# Fitting a minibinder to a Companilactobacillus transcriptional regulator

How can a small helical protein cover oily side chains while satisfying the charged and polar groups among them? This site on a Companilactobacillus transcriptional regulator poses that problem for a 69-residue minibinder. All structures and binding effects here are computed estimates, untested by experiment.

Target sequence: MRANDFSTSSIFADNEYLKRAMGSKQFDLSMEIIKLERELNLSQKEAAAILNLPLDRFLKYEAGDRRIPEDRFQKVIDELSDLRDDRNGVLS

Starting binder: PKLTKEQRREIAIKIVNEAAKEEVEELEKAIAEAKGKEKEKLENKLYELLADVNRSIYETIEELEALQN

Co-folded model of the target and the binder:
Amino acid sequence: MRANDFSTSSIFADNEYLKRAMGSKQFDLSMEIIKLERELNLSQKEAAAILNLPLDRFLKYEAGDRRIPEDRFQKVIDELSDLRDDRNGVLS
Amino acid sequence: PKLTKEQRREIAIKIVNEAAKEEVEELEKAIAEAKGKEKEKLENKLYELLADVNRSIYETIEELEALQN
Repeated sequence: MRANDFSTSSIFADNEYLKRAMGSKQFDLSMEIIKLERELNLSQKEAAAILNLPLDRFLKYEAGDRRIPEDRFQKVIDELSDLRDDRNGVLS
Repeated sequence: PKLTKEQRREIAIKIVNEAAKEEVEELEKAIAEAKGKEKEKLENKLYELLADVNRSIYETIEELEALQN
């Protein structure tokens, strides 16, 4: 059942993504994910495919979605980091 | 004067969020009024936008760091 327990106020609407960006660990982790995508020269679709994630799920990681636990972000970071290290150490 | 890492982050967030503010607000209004599948479609569009915002923030942080040299 959906509950409308909080009325949205103009204050919350005006501040929502500043709150997400300034005070969340998920935002910090999203910055690391984006950094790794750029180091690997991966599009969003390519990164999602490598991670075996639907694109819409991967976009939530890039958006720093606070509903995703930090350990899930870290798993994504670890996988992309391993790929970067493999490319640097195995392929020329 | 050199900016700290935290200052560059705050500036980048402010610049990019201000540039994206209108589009995010329009999507949030549309989501609040939508139902069912249309709401899901709009929510997915919002995540796509927020991902683009975060990518722009990262790029802006890099630019600010480069300008300090």

The binder's first helix lies against target Tyr17, Leu18 and Phe27, while its second reaches target Met31, Arg38 and the stretch from Lys60 to Arg67. Each candidate edits the current lead, initially the starting binder. Residues belong to the binder unless marked as the target's.

## The second helix and its surroundings

Q: What do Tyr47Asn, Asp52Tyr and Ile57Met do together?

A: They are predicted to weaken binding greatly. The shorter Asn47 loses tyrosine's hydrogen bonds to target loop residues Asp65 and Arg67, a plausible cost. Tyr52 finds no steady partner, although Met57 adds contact with target Tyr17.

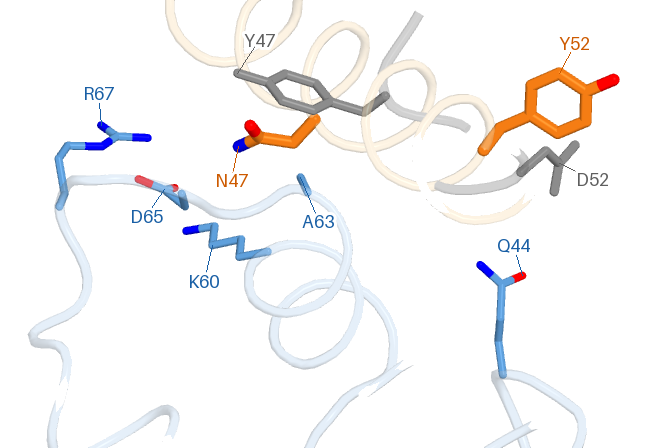
Tyr47Asn and Asp52Tyr, with old side chains gray, new ones orange, and target Gln44, Lys60, Asp65 and Arg67 blue. Each close-up shows one of several predicted models, with close polar atoms joined by dashes; some don't hold up in repeat predictions, and the text doesn't count them.

Q: How do Glu48Tyr, Leu50Glu and Asn54Ala fare?

A: Predicted affinity decreases sharply. Asn54 hydrogen-bonds to target Ser30 and the backbone of target Glu62 and Ala63, which alanine's methyl group cannot do. The binder shifts, and Tyr48's new packing against target Leu55 and Leu59 apparently cannot compensate.

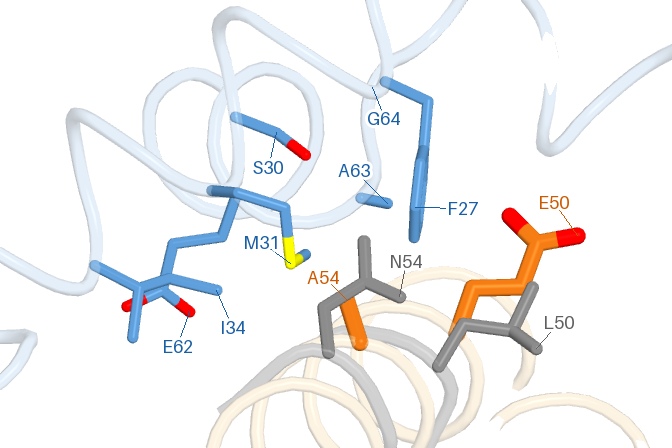
Asn54Ala and Leu50Glu with target Ser30, Glu62 and Ala63.

Q: What about Glu48Ile, Asn54Trp and Arg55Thr?

A: These are predicted to destabilize the complex severely. No reliable arrangement emerges, but tryptophan may crowd Asn54's polar niche, and threonine cannot reproduce Arg55's salt bridges to target Glu37 and Glu62.

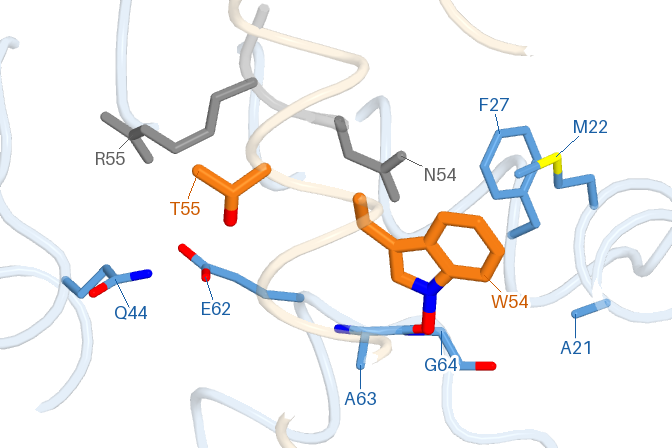
Asn54Trp and Arg55Thr with target Phe27, Gln44 and Glu62.

Q: What follows from Asn17Ile and Ala51Phe, one on each helix?

A: Predicted binding is greatly reduced, and the binder's placement becomes uncertain. In the current lead, Asn17 meets target Tyr17 and Leu18, while Ala51 rests against target Glu62, where a phenyl ring may not fit.

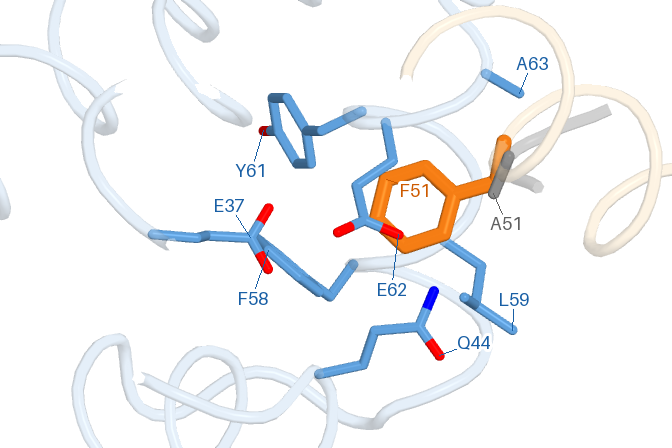
Ala51Phe overlaid on the earlier pose, with target Glu37, Leu59 and Glu62.

Q: How does the interface respond to Leu50Glu and Glu59Trp?

A: Predicted affinity decreases. Trp59 still touches target Arg38 but forfeits the salt bridge. Glu50 presses against target Ala63, whose methyl group offers a charge no partner.

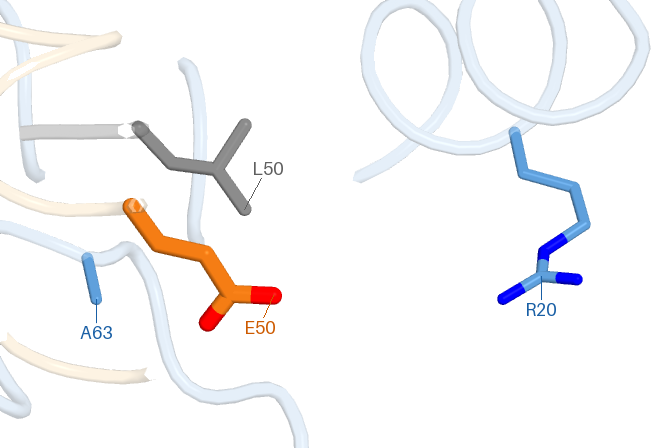
Leu50Glu with target Arg20 and Ala63.

## Around target Phe27 and Tyr17

Q: What happens with Lys21Phe, Glu28Tyr and Ile57Gln?

A: Binding is predicted to weaken greatly, with no dependable geometry. Neither Lys21 nor Glu28 has a steady contact to lose, so suspicion falls on replacing Ile57, which lies against target Phe27, with a polar amide.

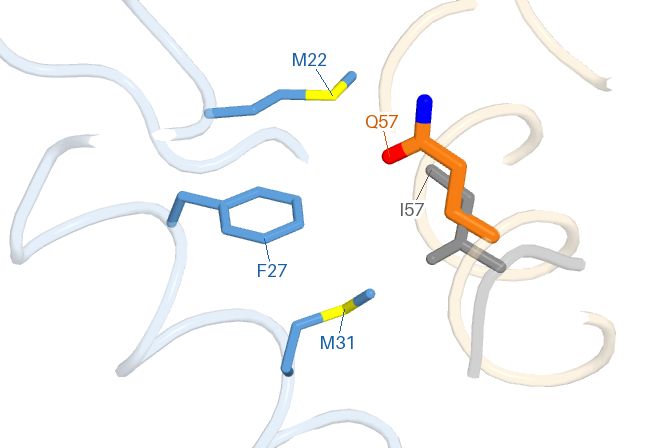
Ile57Gln with target Met22, Phe27 and Met31.

Q: What do Asn17Phe, Lys21Tyr and Leu50Ile change?

A: Predicted binding is essentially unchanged, so the current lead stays. Position 17 trades target Leu18 for target Asn15, and Tyr21 finds no lasting partner. Ile50 settles against target Tyr17 and Ala63 as Asn54 loses its packing on the latter. These exchanges may cancel.

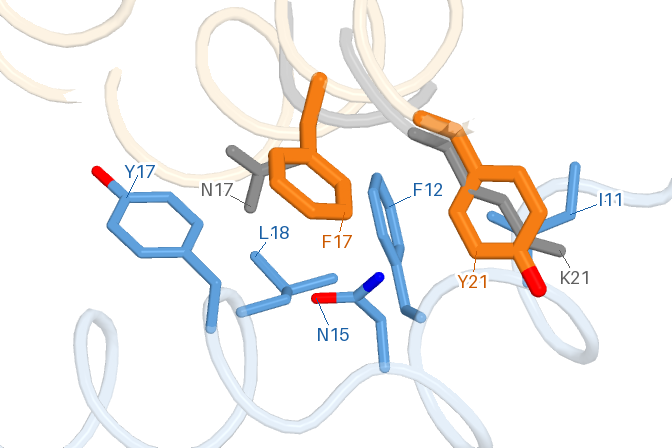
Asn17Phe and Lys21Tyr with target Asn15, Tyr17 and Leu18, the old binder overlaid on the new pose.

Q: And Arg9Ile, Ile57Pro and Glu62Phe?

A: Predicted affinity decreases steeply, leaving the docking unresolved. The edits remove the charges that pair Arg9 with target Asp28 and binder Glu62 with target Arg38. Proline may also disrupt the second helix.

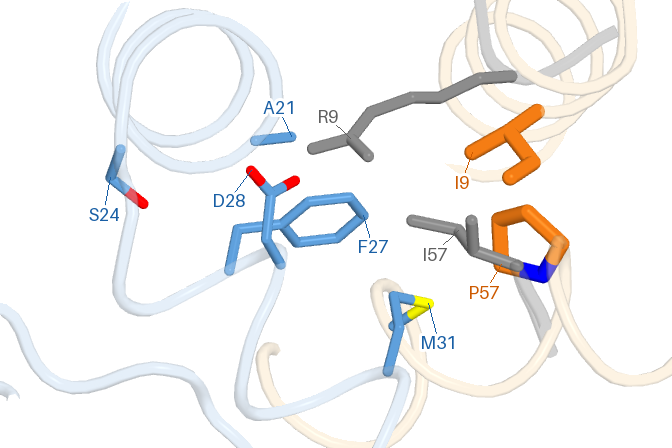
Arg9Ile and Ile57Pro overlaid on the earlier pose, with target Phe27, Asp28 and Met31.

Q: How do Arg9Asp, Lys21Leu and Glu25Asp fare on the first helix?

A: They are predicted to destabilize the complex. Asp9 touches target Met22 but loses arginine's contacts with target Phe27 and Asp28, perhaps through charge repulsion. In the shifted binder, Lys5 takes over the salt bridge and Leu21 meets target Ile11 and Asn15.

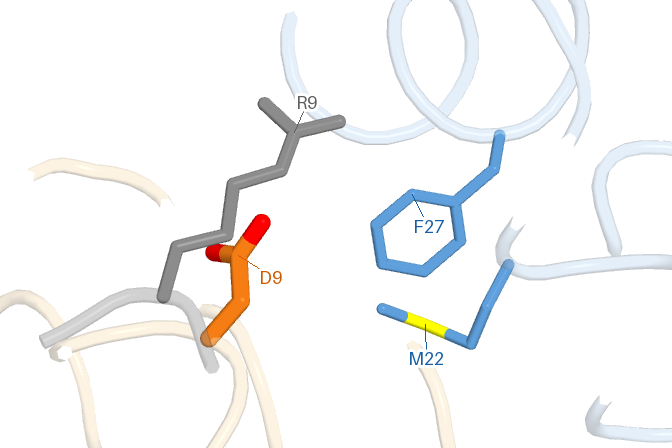
Arg9Asp with target Met22 and Phe27, the old binder overlaid on the new pose.

Q: What comes of Asn17Met and Glu28Gln?

A: Predicted affinity increases, and this candidate becomes the current lead. Where Asn17 meets target Tyr17 and Leu18, flexible, nonpolar methionine nestles among target Phe12, Leu18 and Met22. Position 28 gains a hydrogen bond to target Asn15, and Lys21 one to the backbone of target Ile11, although binder Glu62 loses its salt bridge. Either edit could be responsible.

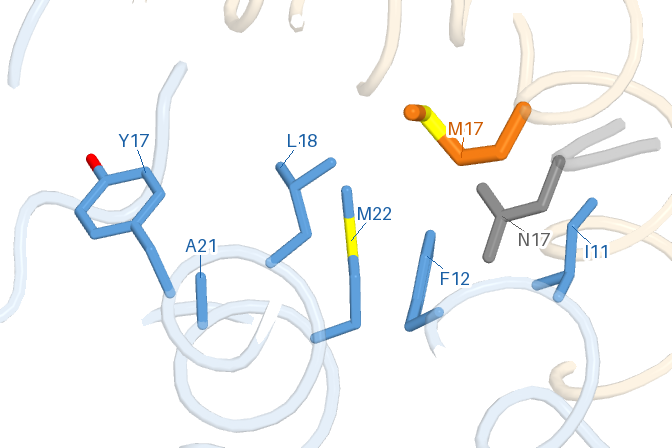
Asn17Met with target Phe12, Leu18 and Met22.

## The target's loops and the groove between them

Q: With Met17 and Gln28 in place, what do Glu18Asn and Leu50Glu do?

A: Predicted binding is reduced. The binder shifts, with position 18 leaving target Ile11 and position 50 leaving target Tyr17. Glu50 again accompanies a loss, suggesting that charge suits this spot poorly, though no candidate isolates it.

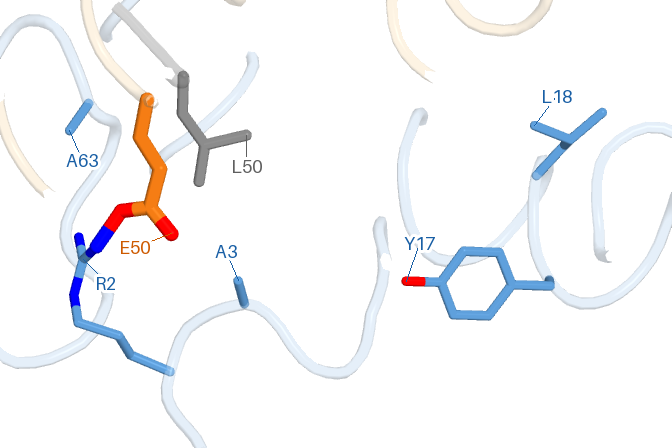
Leu50Glu with target Tyr17, Leu18 and Ala63.

Q: What about Lys14Phe and Tyr47Glu?

A: Predicted affinity stays about level, and neither edit is kept. Glu47 exchanges tyrosine's hydrogen bonds for a salt bridge to target Arg67, but sits near the like charge of target Asp65. Phe14's packing against target Phe6 and Ile11 may offset some cost.

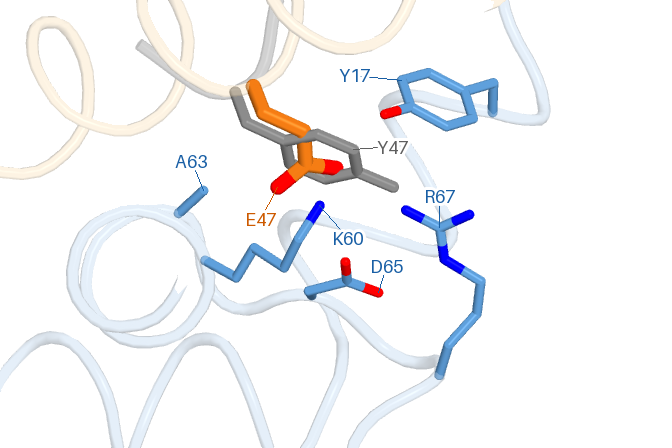
Tyr47Glu with target Lys60, Asp65 and Arg67.

Q: How do Tyr47Lys, Glu48Ile and Ala51Ile compare?

A: They are predicted to weaken binding severely. Lys47 loses the hydrogen bonds to target Asp65 and Arg67, and position 48 lets go of target Leu59. Ile51 touches more of the target than alanine does, but its bulk may push neighbouring contacts apart.

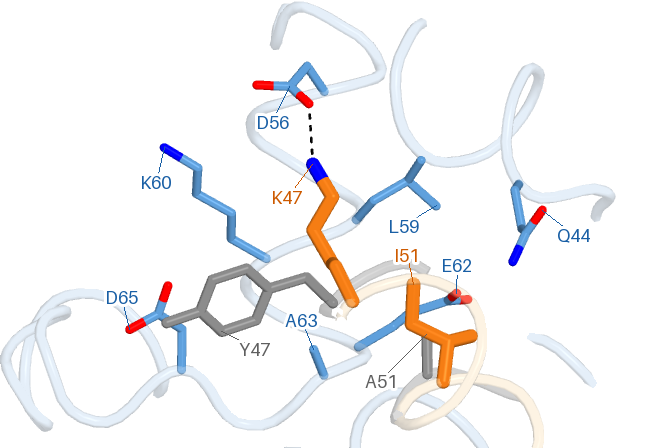
Tyr47Lys and Ala51Ile with target Leu59, Lys60, Glu62 and Asp65.

Q: What results from Ile13Val and Asn54Met?

A: Predicted affinity decreases. Met54 keeps contact with target Phe27 and Met31 but lacks asparagine's hydrogen bonds, suggesting that filling this space is not enough. The smaller Val13 loses target Thr8 and Phe12, and the binder moves.

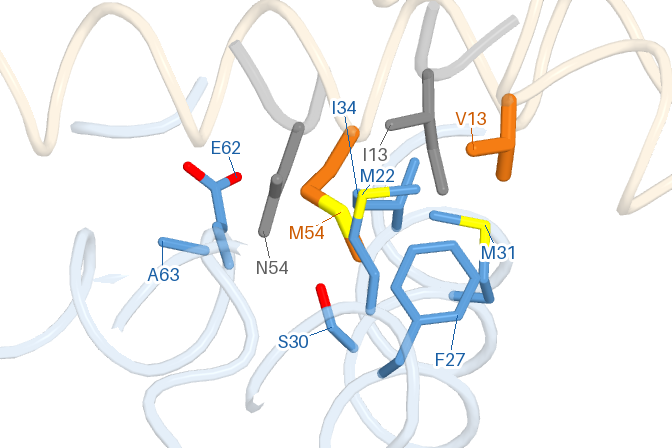
Asn54Met and Ile13Val with target Met22, Phe27, Ser30 and Ala63.

## The flanks and salt bridges

Q: What is the effect of Arg9Lys, Glu18Ile and Leu46Phe?

A: They are predicted to strengthen binding, and all are carried into the current lead. Lys9 preserves contact with target Phe27 and the salt bridge to target Asp28, though arginine's hydrogen bond to the backbone of target Met22 goes. Position 18 now only grazes target Ile11. Phe46 reaches target Tyr17, which leucine does not, so aromatic packing is a plausible source of the gain.

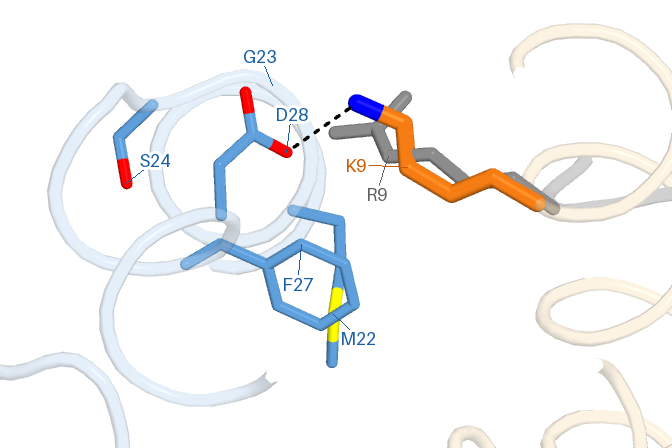
Arg9Lys with target Met22, Phe27 and Asp28.

Q: How do Gln28Thr and Lys39Tyr fare?

A: Predicted binding is reduced. The shorter threonine loses the hydrogen bond to target Asn15, and Leu50 slips off target Tyr17. Position 39 has no steady contact either way, making the edit at 28 the likelier cause.

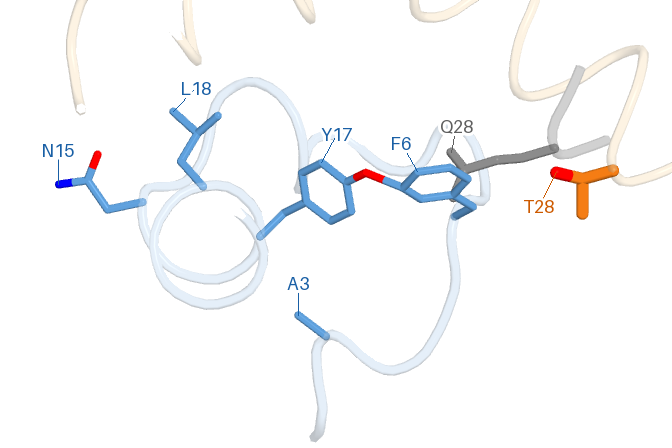
Gln28Thr with target Asn15, Tyr17 and Leu18.

Q: What happens with Lys21Arg, Arg55Val and Ile57Phe?

A: This candidate is predicted to destabilize the complex greatly. Arg21 gains a salt bridge to target Asp14, but Val55 loses those to target Glu37 and Glu62. The larger Phe57 stays on target Phe27 while Lys9 and Ile13 lose that ring, possibly through crowding.

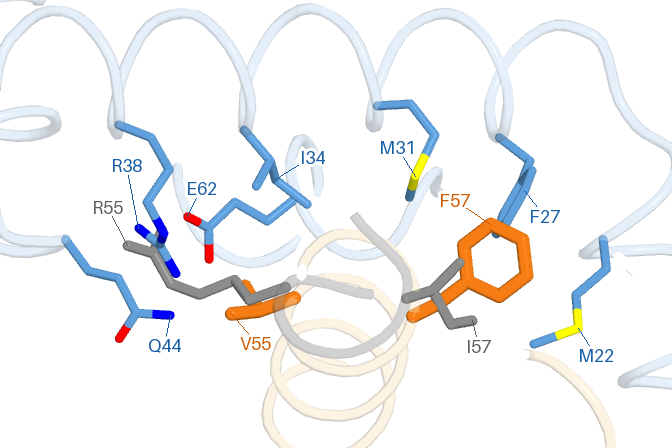
Arg55Val and Ile57Phe with target Phe27, Met31, Ile34 and Glu62.

## The whole interface

The best design carries Arg9Lys, Asn17Met, Glu18Ile, Glu28Gln and Leu46Phe, and its predicted binding is greatly improved over the start.

Final binder: PKLTKEQRKEIAIKIVMIAAKEEVEELQKAIAEAKGKEKEKLENKFYELLADVNRSIYETIEELEALQN

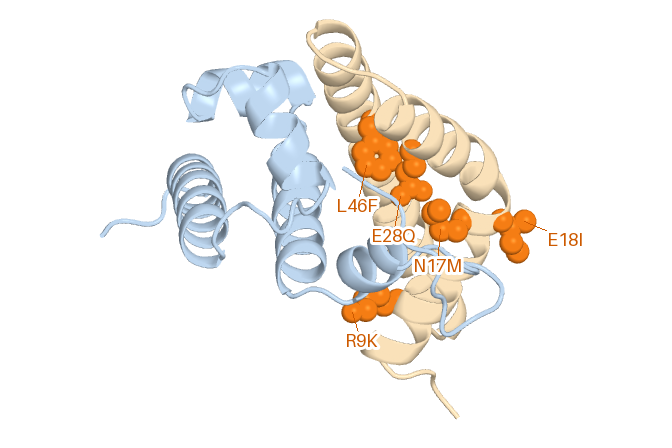
The final complex, with the target pale blue, the binder pale orange, and side chains that differ from the start as orange spheres.

Because edits come in groups, preferences at single positions are inferences. On the first helix, the predictions favor a positive residue at 9 for target Asp28, nonpolar Ile13 and Met17 around target Phe12, and glutamine at 28 to reach target Asn15.

On the second helix, they favor aromatic Phe46 and nonpolar Leu50 beside target Tyr17, and Tyr47 or another partner for target Arg67. The centre appears to need a small residue at 51, Asn54's hydrogen bonds, Arg55's positive charge and Ile57's fit against target Phe27. Tyr58, never edited, and Glu59 complete the surface at target Arg38.

The predictions argue against negative charge at 9 or 50, asparagine or lysine at 47, bulk at 51, and trading the polar contacts of 54 and 55 for packing alone.